The target is a hydroxylase from Mycobacterium, and the sequence shown may be one domain of it.

Target sequence: MTAPKSPAPPAATSEQLTDSVSSGVSADHPGVNELFALLAYGEVAAFYRLTDEARMAPNLRGRINMASMAAAEMNHYEVLRDSLERRGVDVVPAMTKYASALENYHRG

Starting binder, 63 residues: MTKEEKKELKEENEEDLETLEVLSEIVDKYVEENGPSEDLELLKELVEIRKESTRKYIAFLSQ

Structure prediction before any mutation:
């Protein structure tokens, strides 16, 4: 997990974002499988962030609320995983292949 | 948590929300190009649910 106090990853210019997308996952026509995998990865990342922040919550009510939000993210991951499995795609390799697309997205 | 920590988390979640808005646009474009389907409807629903969860968390961090 990247620490908040580390230097942020270098801020990408719009040109660098375009170059990163071109060298990574296709931004012009991601298939349905790629969209499922990208969102599934996002759900797992959200889970980890929420559990880290639940540990830092100032009171029990806050911890329970954040843990509940984290559990919801994993439930959403399971729906996406099941959808990929119905399409014949193993979710973990798919997420691994496309995980960097979130770092490299292009606003267009 | 401290005021500085809340601000940093809020900014991170605002960036996440922006990314989710881009993903929502990509799904919409795919529907326009290929027509709707159950898979695309599910993708859109889950993106919107994540956007709403993120908005709620940003609101919590803004207290």
């Amino acid at each position: 997990m990247t620490a908040p106090k580390s230097p942020a990853p270098p801020a990408a210019t719009s040109e660098q974002l375009t170059d990163s997308v071109s060298s990574g996952v296709s931004a012009d026509h991601p298939g349905v499988n790629e969209l499922f995998a990208l969102l599934a990865y996002g759900e797992v990342a959200a889970f980890y962030r929420l559990t880290d922040e639940a540990r830092m919550a100032p009171n029990l009510r806050g911890r329970i609320n954040m843990a509940s939000m984290a559990a919801a993210e994993m439930n959403h991951y399971e729906v996406l995983r099941d959808s990929l499995e119905r399409r014949g795609v193993d979710v973990v390799p798919a997420m691994t292949k496309y995980a960097s697309a979130l770092e490299n997205y292009h606003r267009g | 948590m401290t005021k500085e920590e809340k601000k940093e988390l809020k900014e991170e979640n605002e960036e996440d929300l922006e990314t989710l808005e881009v993903l929502s646009e990509i799904v919409d474009k795919y529907v326009e190009e290929n027509g709707p389907s159950e898979d695309l409807e599910l993708l859109k629903e889950l993106v919107e649910i994540r956007k709403e969860s993120t908005r709620k968390y940003i609101a919590f961090l803004s207290q």

Every verdict on binding here is read from a computed score of a predicted interface; the structures are computed as well, and nothing has been measured in a laboratory.

## Round 1: L46Y

We begin with one replacement in the binder's second helix, leucine to tyrosine at position 46. Predicted affinity is higher, so L46Y is carried forward. Leu46 lies against the target's His76, Val79 and Leu80, and Tyr46 meets the same three residues. The binder also shifts its pose, so the contact list alone doesn't explain the gain. One possible reason is that tyrosine offers a larger, aromatic surface to this mostly greasy patch while keeping a polar hydroxyl.

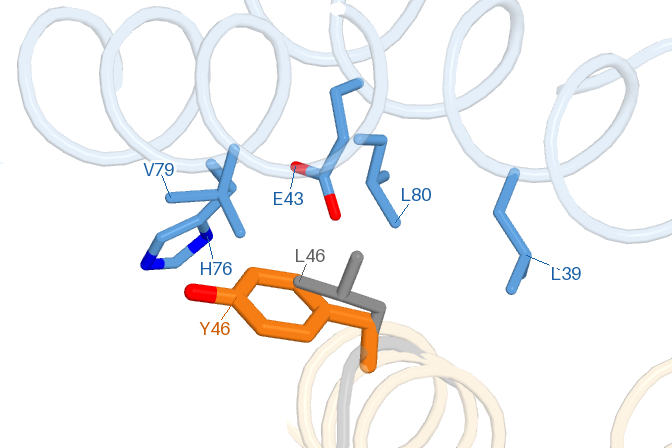
L46Y in close-up, with the old side chain in gray, the new one in orange and the target's residues, including His76, Val79 and Leu80, in blue. Dashes in these pictures mark polar contacts in a single prediction; the discussion ignores those that don't recur across predictions.

## Round 2: Y30L/N34Q/F60L

Three replacements arrive together: Y30L and N34Q toward the end of helix 1, and F60L near the end of helix 2. Predicted affinity is higher again, and all three join the working design. Tyr30 touches the target's Val21, Val25 and Leu35 and hydrogen-bonds to the backbone of Val21; Leu30 sits instead against His29 and Gly31. Asn34 only grazes Ser26 and Ala27, and Gln34 only grazes Val32. Phe60 gives up its contact with Met66, and Leu60 finds nothing lasting in its place.

The pose moves once more. The binder's Glu33 gains a hydrogen bond to the target's His29, while Ile49 loses His76. With so much changing at once, the gain can't be assigned to any one replacement.

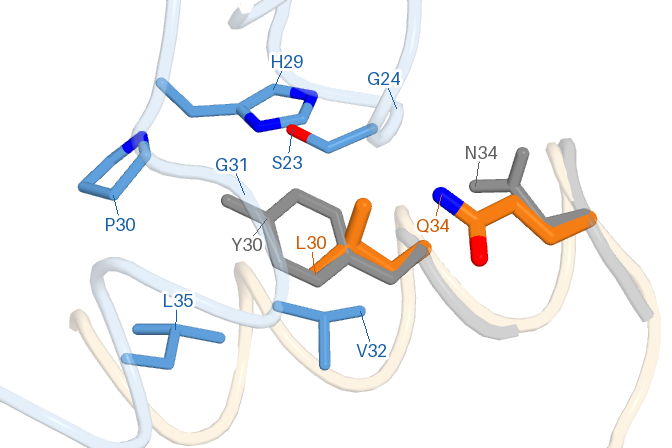
Y30L and N34Q in close-up, near the target's His29, Gly31, Val32 and Leu35.

## Round 3: L9K/E12N/I26K

All three replacements sit in helix 1, and two of them bring in lysine. Predicted affinity is about level, so the working design stays as it is. Leu9 has only a light touch on the target's Arg49 and Glu53; Lys9 settles against Glu53 and forms a salt bridge with it. Glu12 loses its faint contact with Arg49 on becoming asparagine. Ile26 touches His29, Pro30 and Leu35, but Lys26 keeps only Leu35.

Elsewhere, the binder's Leu23 picks up Leu35, and Glu33 drops its hydrogen bond to His29. Perhaps the new charge pair at Glu53 offsets the contacts lost around position 26, though the bundle can't prove it.

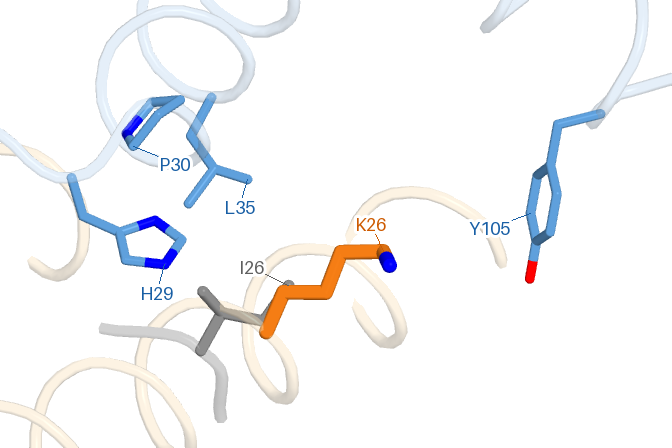
I26K in close-up, with the target's His29, Pro30, Leu35 and Tyr105.

## Round 4: L60Y

Now a single replacement near the end of helix 2. Predicted affinity barely moves, and Leu60 remains. Neither the leucine nor the tyrosine has a lasting contact with the target in these models, which fits the flat result. The pose does shift, and the binder's Arg50 no longer rests against the target's Glu43, but the prediction seems to tolerate that.

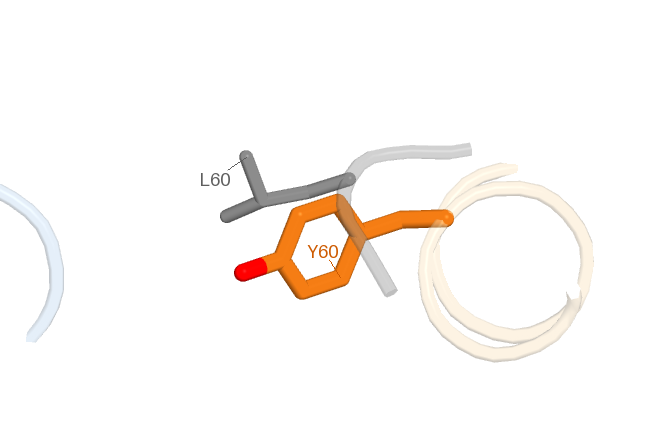
L60Y in close-up, with no target residue close enough to be drawn.

## Round 5: D39V

This replacement stands alone, at the start of helix 2: aspartate to valine. Predicted affinity is far lower, and Asp39 stays. In the working design it lies against the target's Phe36 and forms salt bridges with Arg86 and Arg87. With valine there, the model no longer settles on a trustworthy placement of the binder, so there are no new contacts to interpret. The likely reason is charge: valine can't pair with two arginines.

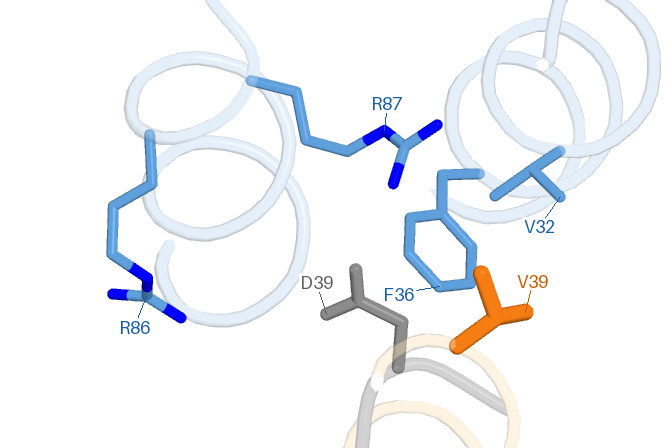
D39V in close-up, with the target's Val32, Phe36, Arg86 and Arg87.

## Round 6: V22Y/I26K/D39M

Position 39 changes again, this time to methionine, alongside V22Y and I26K in helix 1. Predicted affinity is much lower, and none of the three is kept. Met39 still touches the target's Phe36 and Arg87 and even adds Val32, but both salt bridges are gone. Residue 22 has no lasting contact before or after. Lys26 again keeps Leu35 while losing His29 and Pro30.

The binder's Leu30 and Glu33 also let go of His29, and Leu43 loses Val32, while Arg50 gains a hydrogen bond to the backbone of Gly42. The lost charge pairing at position 39 is a reasonable suspect, given round 5, but the bundle doesn't isolate it.

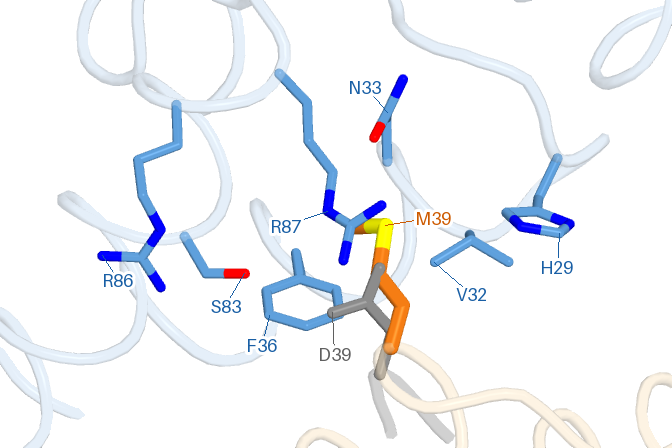
D39M in close-up, with the target's Val32, Phe36, Arg86 and Arg87 among the residues drawn.

## Round 7: N13L

One replacement in helix 1, asparagine to leucine. Predicted affinity is higher, and N13L enters the working design. Asn13 merely brushes the target's Arg49, whereas Leu13 rests firmly against it. Since this is the only replacement, the gain belongs to it. The fuller contact probably helps, with leucine's hydrophobic side chain covering more of the long arginine than asparagine does.

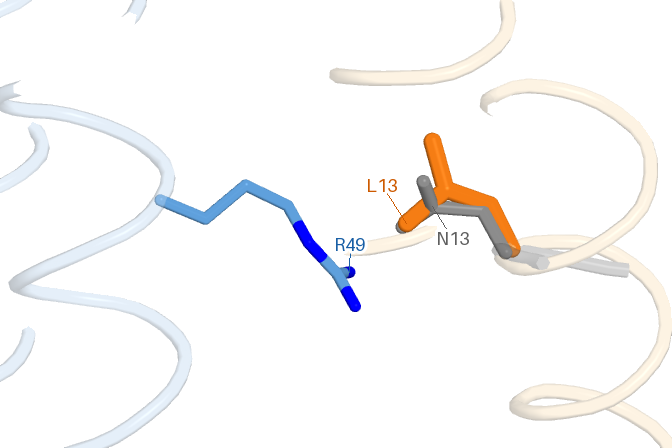
N13L in close-up, beside the target's Arg49.

## Round 8: L30F/Y46E/L60I

Three positions we have already met change together: 30 in helix 1, and 46 and 60 in helix 2. Predicted affinity is lower, so all three revert. Phe30 actually gains contacts, adding the target's Val32 and Leu35 to Gly31. Glu46 keeps His76 and Leu80, with a hydrogen bond to His76, but loses Val79 and comes close to the target's Glu43. Ile60 loses the contact that Leu60 has with Met69, and the binder's Leu43 lets go of Val32.

The likeliest problem is at position 46, where one negative charge now faces another, but that remains a guess within a bundle.

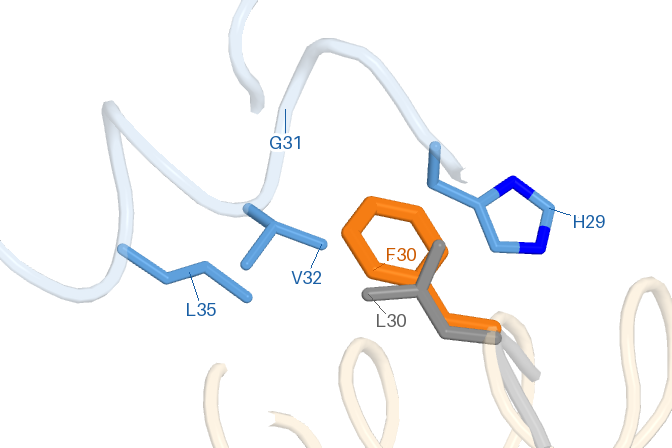
L30F in close-up, with the target's His29, Gly31, Val32 and Leu35.

## Round 9: I26E/L30F/L40I

L30F returns, now with I26E in the same helix and L40I in helix 2. Predicted affinity is far lower, and the working design is unchanged. Phe30 makes the same wider set of contacts as before, with the target's Gly31, Val32 and Leu35. Ile26 has been resting against Leu35, and Glu26 hardly reaches it. Leu40's faint touch on Val32 disappears with isoleucine.

A charged glutamate is a poor match for a hydrophobic leucine, which may account for part of the drop. Extra contacts from Phe30 evidently don't rescue the set.

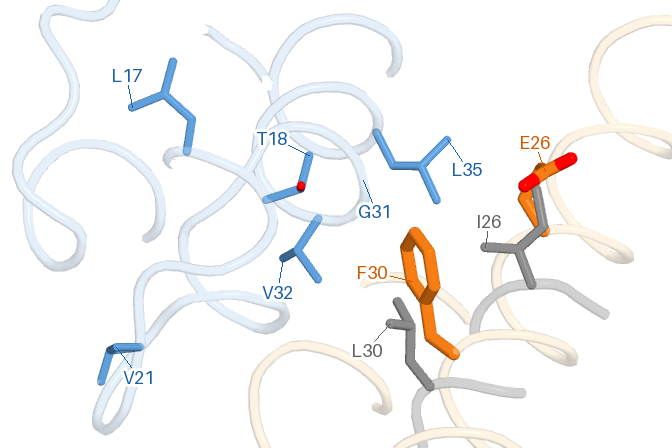
L30F and I26E in close-up, with the target's Val21, Gly31, Val32 and Leu35 among the residues drawn.

## Round 10: L9N/L20W/L43V

Two replacements in helix 1 and one in helix 2. Predicted affinity is lower, and the three leucines stay. Leu9 lies against the target's Arg49 and Glu53, while Asn9 only skims Glu53. Position 20 is marginal both ways, with leucine grazing Leu39 and tryptophan grazing Gly42. Val43 keeps Leu35 and Phe36 but loses Val32, and the binder's Ile26 comes away from Leu35.

Valine is smaller than leucine, so a thinner hydrophobic contact at position 43 could contribute. The three effects can't be separated.

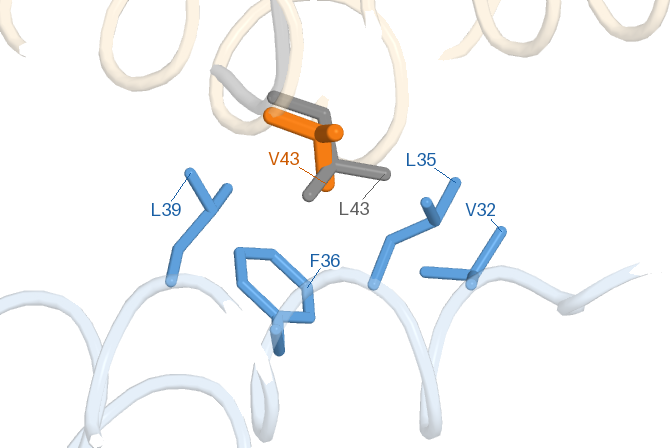
L43V in close-up, with the target's Val32, Leu35, Phe36 and Leu39.

## Round 11: L42V

The same kind of trim, leucine to valine, now comes alone at the neighboring position in helix 2. Predicted affinity is essentially unchanged, and Leu42 stays. Leucine touches the target's Phe36 and Val79; valine holds Phe36 and loses Val79. Valine is still hydrophobic, which may be enough here.

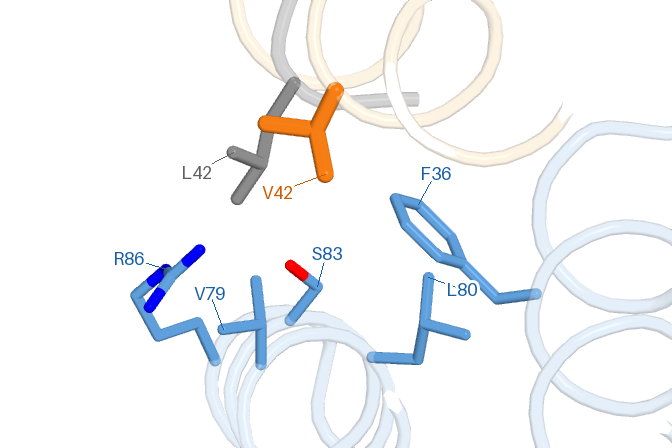
L42V in close-up, with the target's Phe36, Val79, Leu80, Ser83 and Arg86.

## Round 12: I26Q/K29E/L43P

Helix 1 takes I26Q and K29E, and helix 2 takes a proline at position 43. Predicted affinity falls a long way, and nothing is carried forward. Gln26 trades the target's Leu35 for Pro30. Residue 29 has no lasting contact in either form. Pro43 keeps Leu35 and Phe36 but loses Val32.

The pose shifts too: the binder's Leu23 and Val27 move onto Leu35, and Asp39 comes away from Phe36. Proline fits poorly inside a helix, so L43P is a natural suspect, though not a proven one.

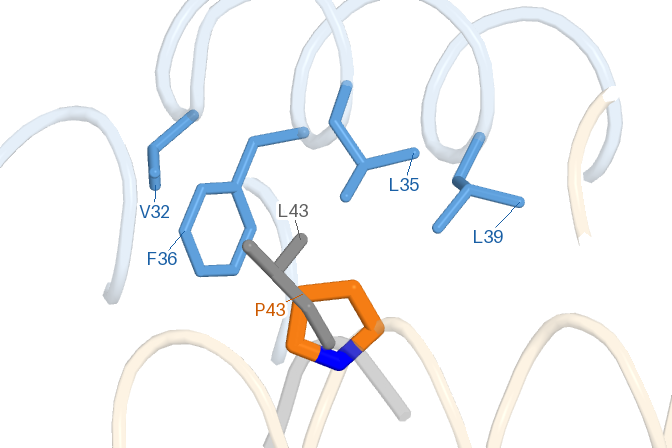
L43P in close-up, with the target's Val32, Leu35, Phe36 and Leu39.

## Round 13: V47I/I49H/L60Y

All three replacements lie in helix 2, and L60Y is back from round 4. Predicted affinity is higher, so V47I, I49H and L60Y all join the working design. Ile47 touches the target's Leu39 just as Val47 does, and His49 keeps Ile49's contact with His76. Residue 60 trades Met69 for Met66.

Around them, the binder's Ser53 gains a hydrogen bond to Glu73, Tyr57 gains one to Glu53, and Lys56 reaches Met69. Arg50 gives up a salt bridge with Glu43. The added polar contacts may explain the improvement, but which replacement brings them about is unknown. L60Y alone was neutral in an earlier background.

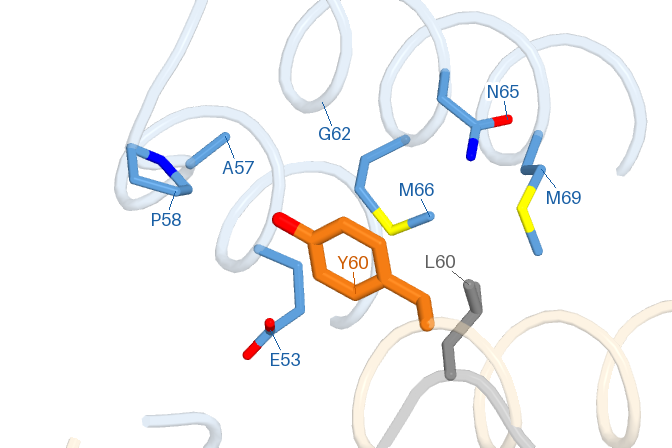
L60Y in close-up, with the target's Met66 and Met69 among the residues drawn.

## Round 14: E12Q

A small, isolated replacement in helix 1 removes a negative charge. Predicted affinity is about the same, and Glu12 remains. Neither side chain holds a lasting contact with the target, so a flat result is unsurprising.

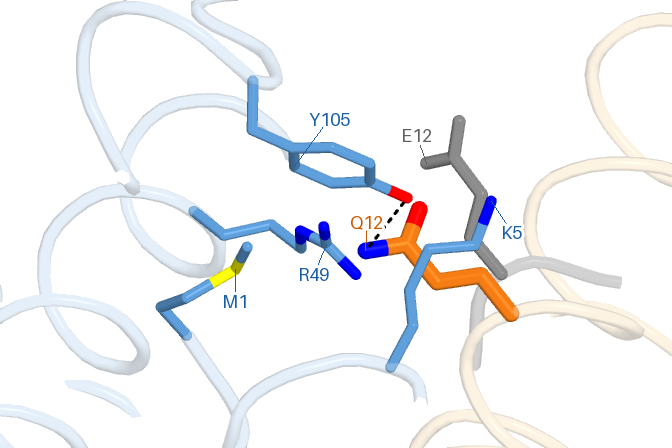
E12Q in close-up, with the target's Met1, Lys5, Arg49 and Tyr105.

## Round 15: L9D/D16F/L61R

Two replacements fall in helix 1 and one near the end of helix 2. Predicted affinity is lower, and all three are dropped. Asp16 forms a salt bridge with the target's Arg49, and Phe16 has no lasting contact at all. Asp9 trades a light touch on Glu53 for one on Met1, still grazing Arg49. Residue 61 only brushes Glu53 in both forms.

Farther along, the binder's Leu42, Arg50 and Lys56 lose Val79, Glu43 and Met69 respectively. Losing the charge pair at position 16 is a sensible partial explanation.

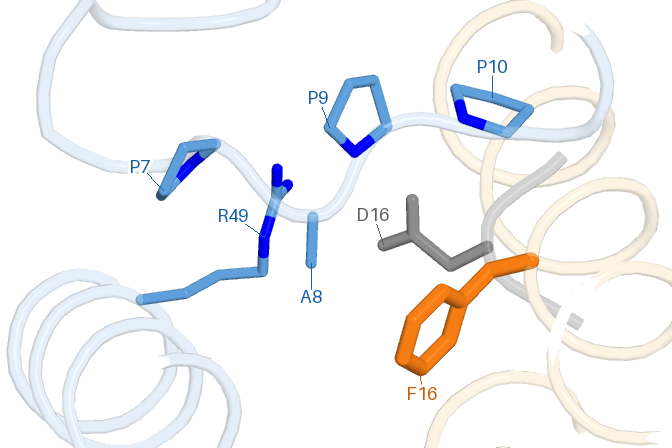
D16F in close-up, with the target's Arg49 and the stretch from Pro7 to Pro10.

## Round 16: T19W/R50H/Y57K

One replacement in helix 1 joins two in helix 2. Predicted affinity is far lower, and the working design holds. Trp19 gains the target's Leu102, where Thr19 has nothing. His50 still touches Glu43 but loses Arg50's salt bridge with Glu73. Lys57 forms its own salt bridge with Glu73, at the price of Tyr57's contacts with Arg49, Leu50 and Glu53, including a hydrogen bond to Glu53. Lys56 also loses Met69.

So one salt bridge replaces another, while a broad aromatic contact vanishes. That loss may matter most, but the bundle leaves it open.

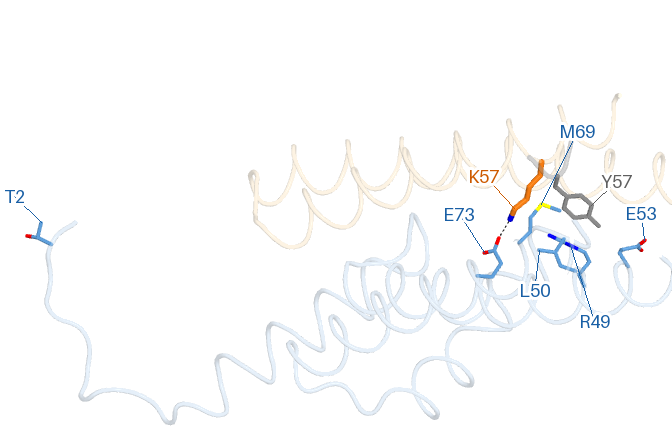
Y57K in close-up, with the target's Arg49, Leu50, Glu53 and Glu73 among the residues drawn.

## Round 17: Y46I/I47F/Y57K

Y57K appears again, now with two other helix 2 replacements. Predicted affinity is again much lower, and all three are discarded. Ile46 abandons the target's His76, Val79 and Leu80 for Leu39. Phe47 stays on Leu39, as Ile47 does. Lys57 this time finds no lasting partner.

The pose shifts, and three more contacts go: Asp16's salt bridge with Arg49, His49's contact with His76, and Arg50's salt bridge with Glu73. Two tyrosines and their contacts disappear together, which probably hurts, but no single culprit can be named.

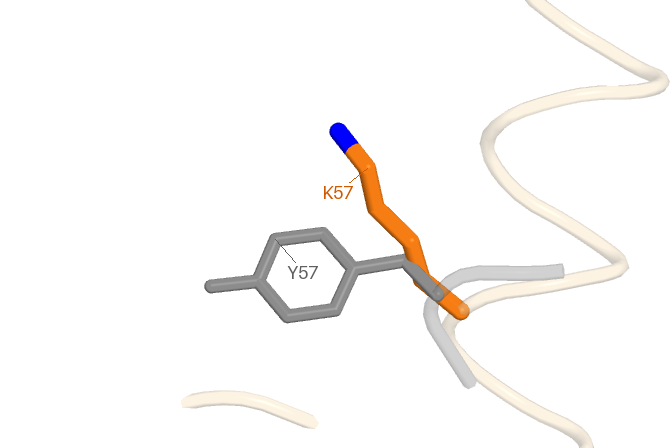
Y57K in close-up, with no target residue close enough to be drawn.

## Round 18: E12Q/T19N/D39R

Position 39 returns with the opposite charge, beside two replacements in helix 1. Predicted affinity is far lower, and none is kept. As in round 5, the model gives no dependable placement, so no new contacts can be read. Asp39 touches the target's Phe36 and pairs with Arg87; an arginine there would meet like charge. Since E12Q alone is neutral and Thr19 has no lasting contact, D39R is the likeliest cause, short of proof.

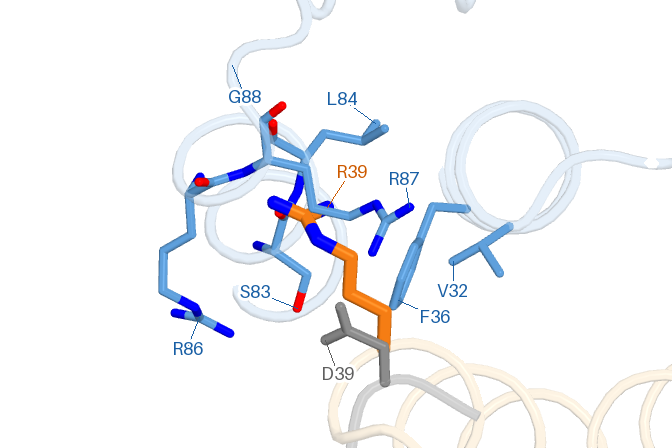
D39R in close-up, laid onto the earlier design's pose, with the target's Phe36, Arg86 and Arg87 among the residues drawn.

## Round 19: E33W

The last replacement is a single one, near the end of helix 1. Predicted affinity is about level, and Glu33 stays. Trp33 does find the target's His29, where Glu33 has no lasting contact. The binder's Gln34 gains hydrogen bonds to Asp28 and to the backbone of His29, yet Leu43 loses Val32. The gains and the loss may roughly cancel.

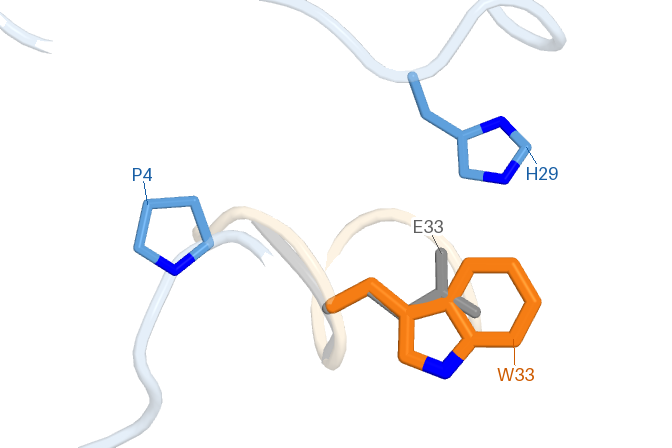
E33W in close-up, with the target's Pro4 and His29.

## Where the design ends up

The best design is the one standing since round 13. Against the start it carries N13L, Y30L, N34Q, L46Y, V47I, I49H and F60Y, and its predicted affinity is far higher.

Final binder: MTKEEKKELKEELEEDLETLEVLSEIVDKLVEEQGPSEDLELLKEYIEHRKESTRKYIAYLSQ

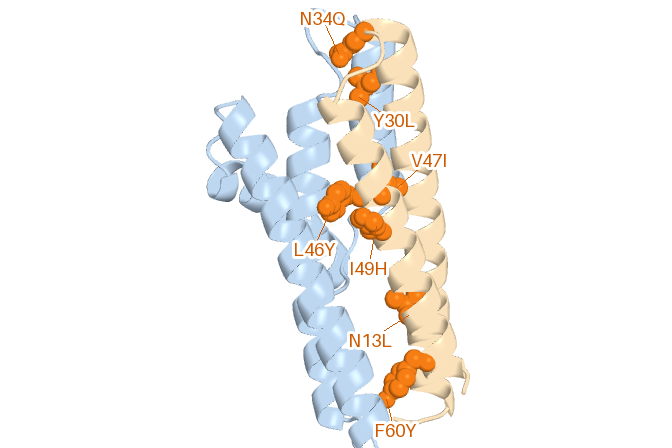
The whole final complex, with the target in pale blue, the binder in pale orange and the side chains that differ from the start as orange spheres.

## What this target wants from a binder

The predictions favor an acid at position 39 most clearly. It faces the target's Arg87, and valine alone costs a great deal; methionine and arginine also appear only in sets that fall far. Asp16, paired with Arg49, looks like a smaller version of the same lesson, though its loss is seen only in a bundle.

Between these charges, the target's Val32, Leu35, Phe36 and Leu39 favor hydrophobic side chains. Leucine serves at 43, where valine and proline appear only in losing sets, and position 42 accepts leucine or valine. Isoleucine suits 26, although lysine there was tolerated in one set. Leucine at 13, against Arg49, is a gain shown on its own.

Tyrosine at 46 is also favored on its own over leucine, beside His76, Val79 and Leu80. Tyr57 and Arg50 appear worth keeping for their contacts with Glu53 and Glu73, but both were tested only in combinations. Positions 12 and 33 seem free to vary.

What to avoid, as far as the predictions go, is losing the acid that faces the arginines, placing acids near Glu43 or Leu35, and putting proline within helix 2. More contacts aren't a reliable guide either: Phe30 gains them in two sets that both lose.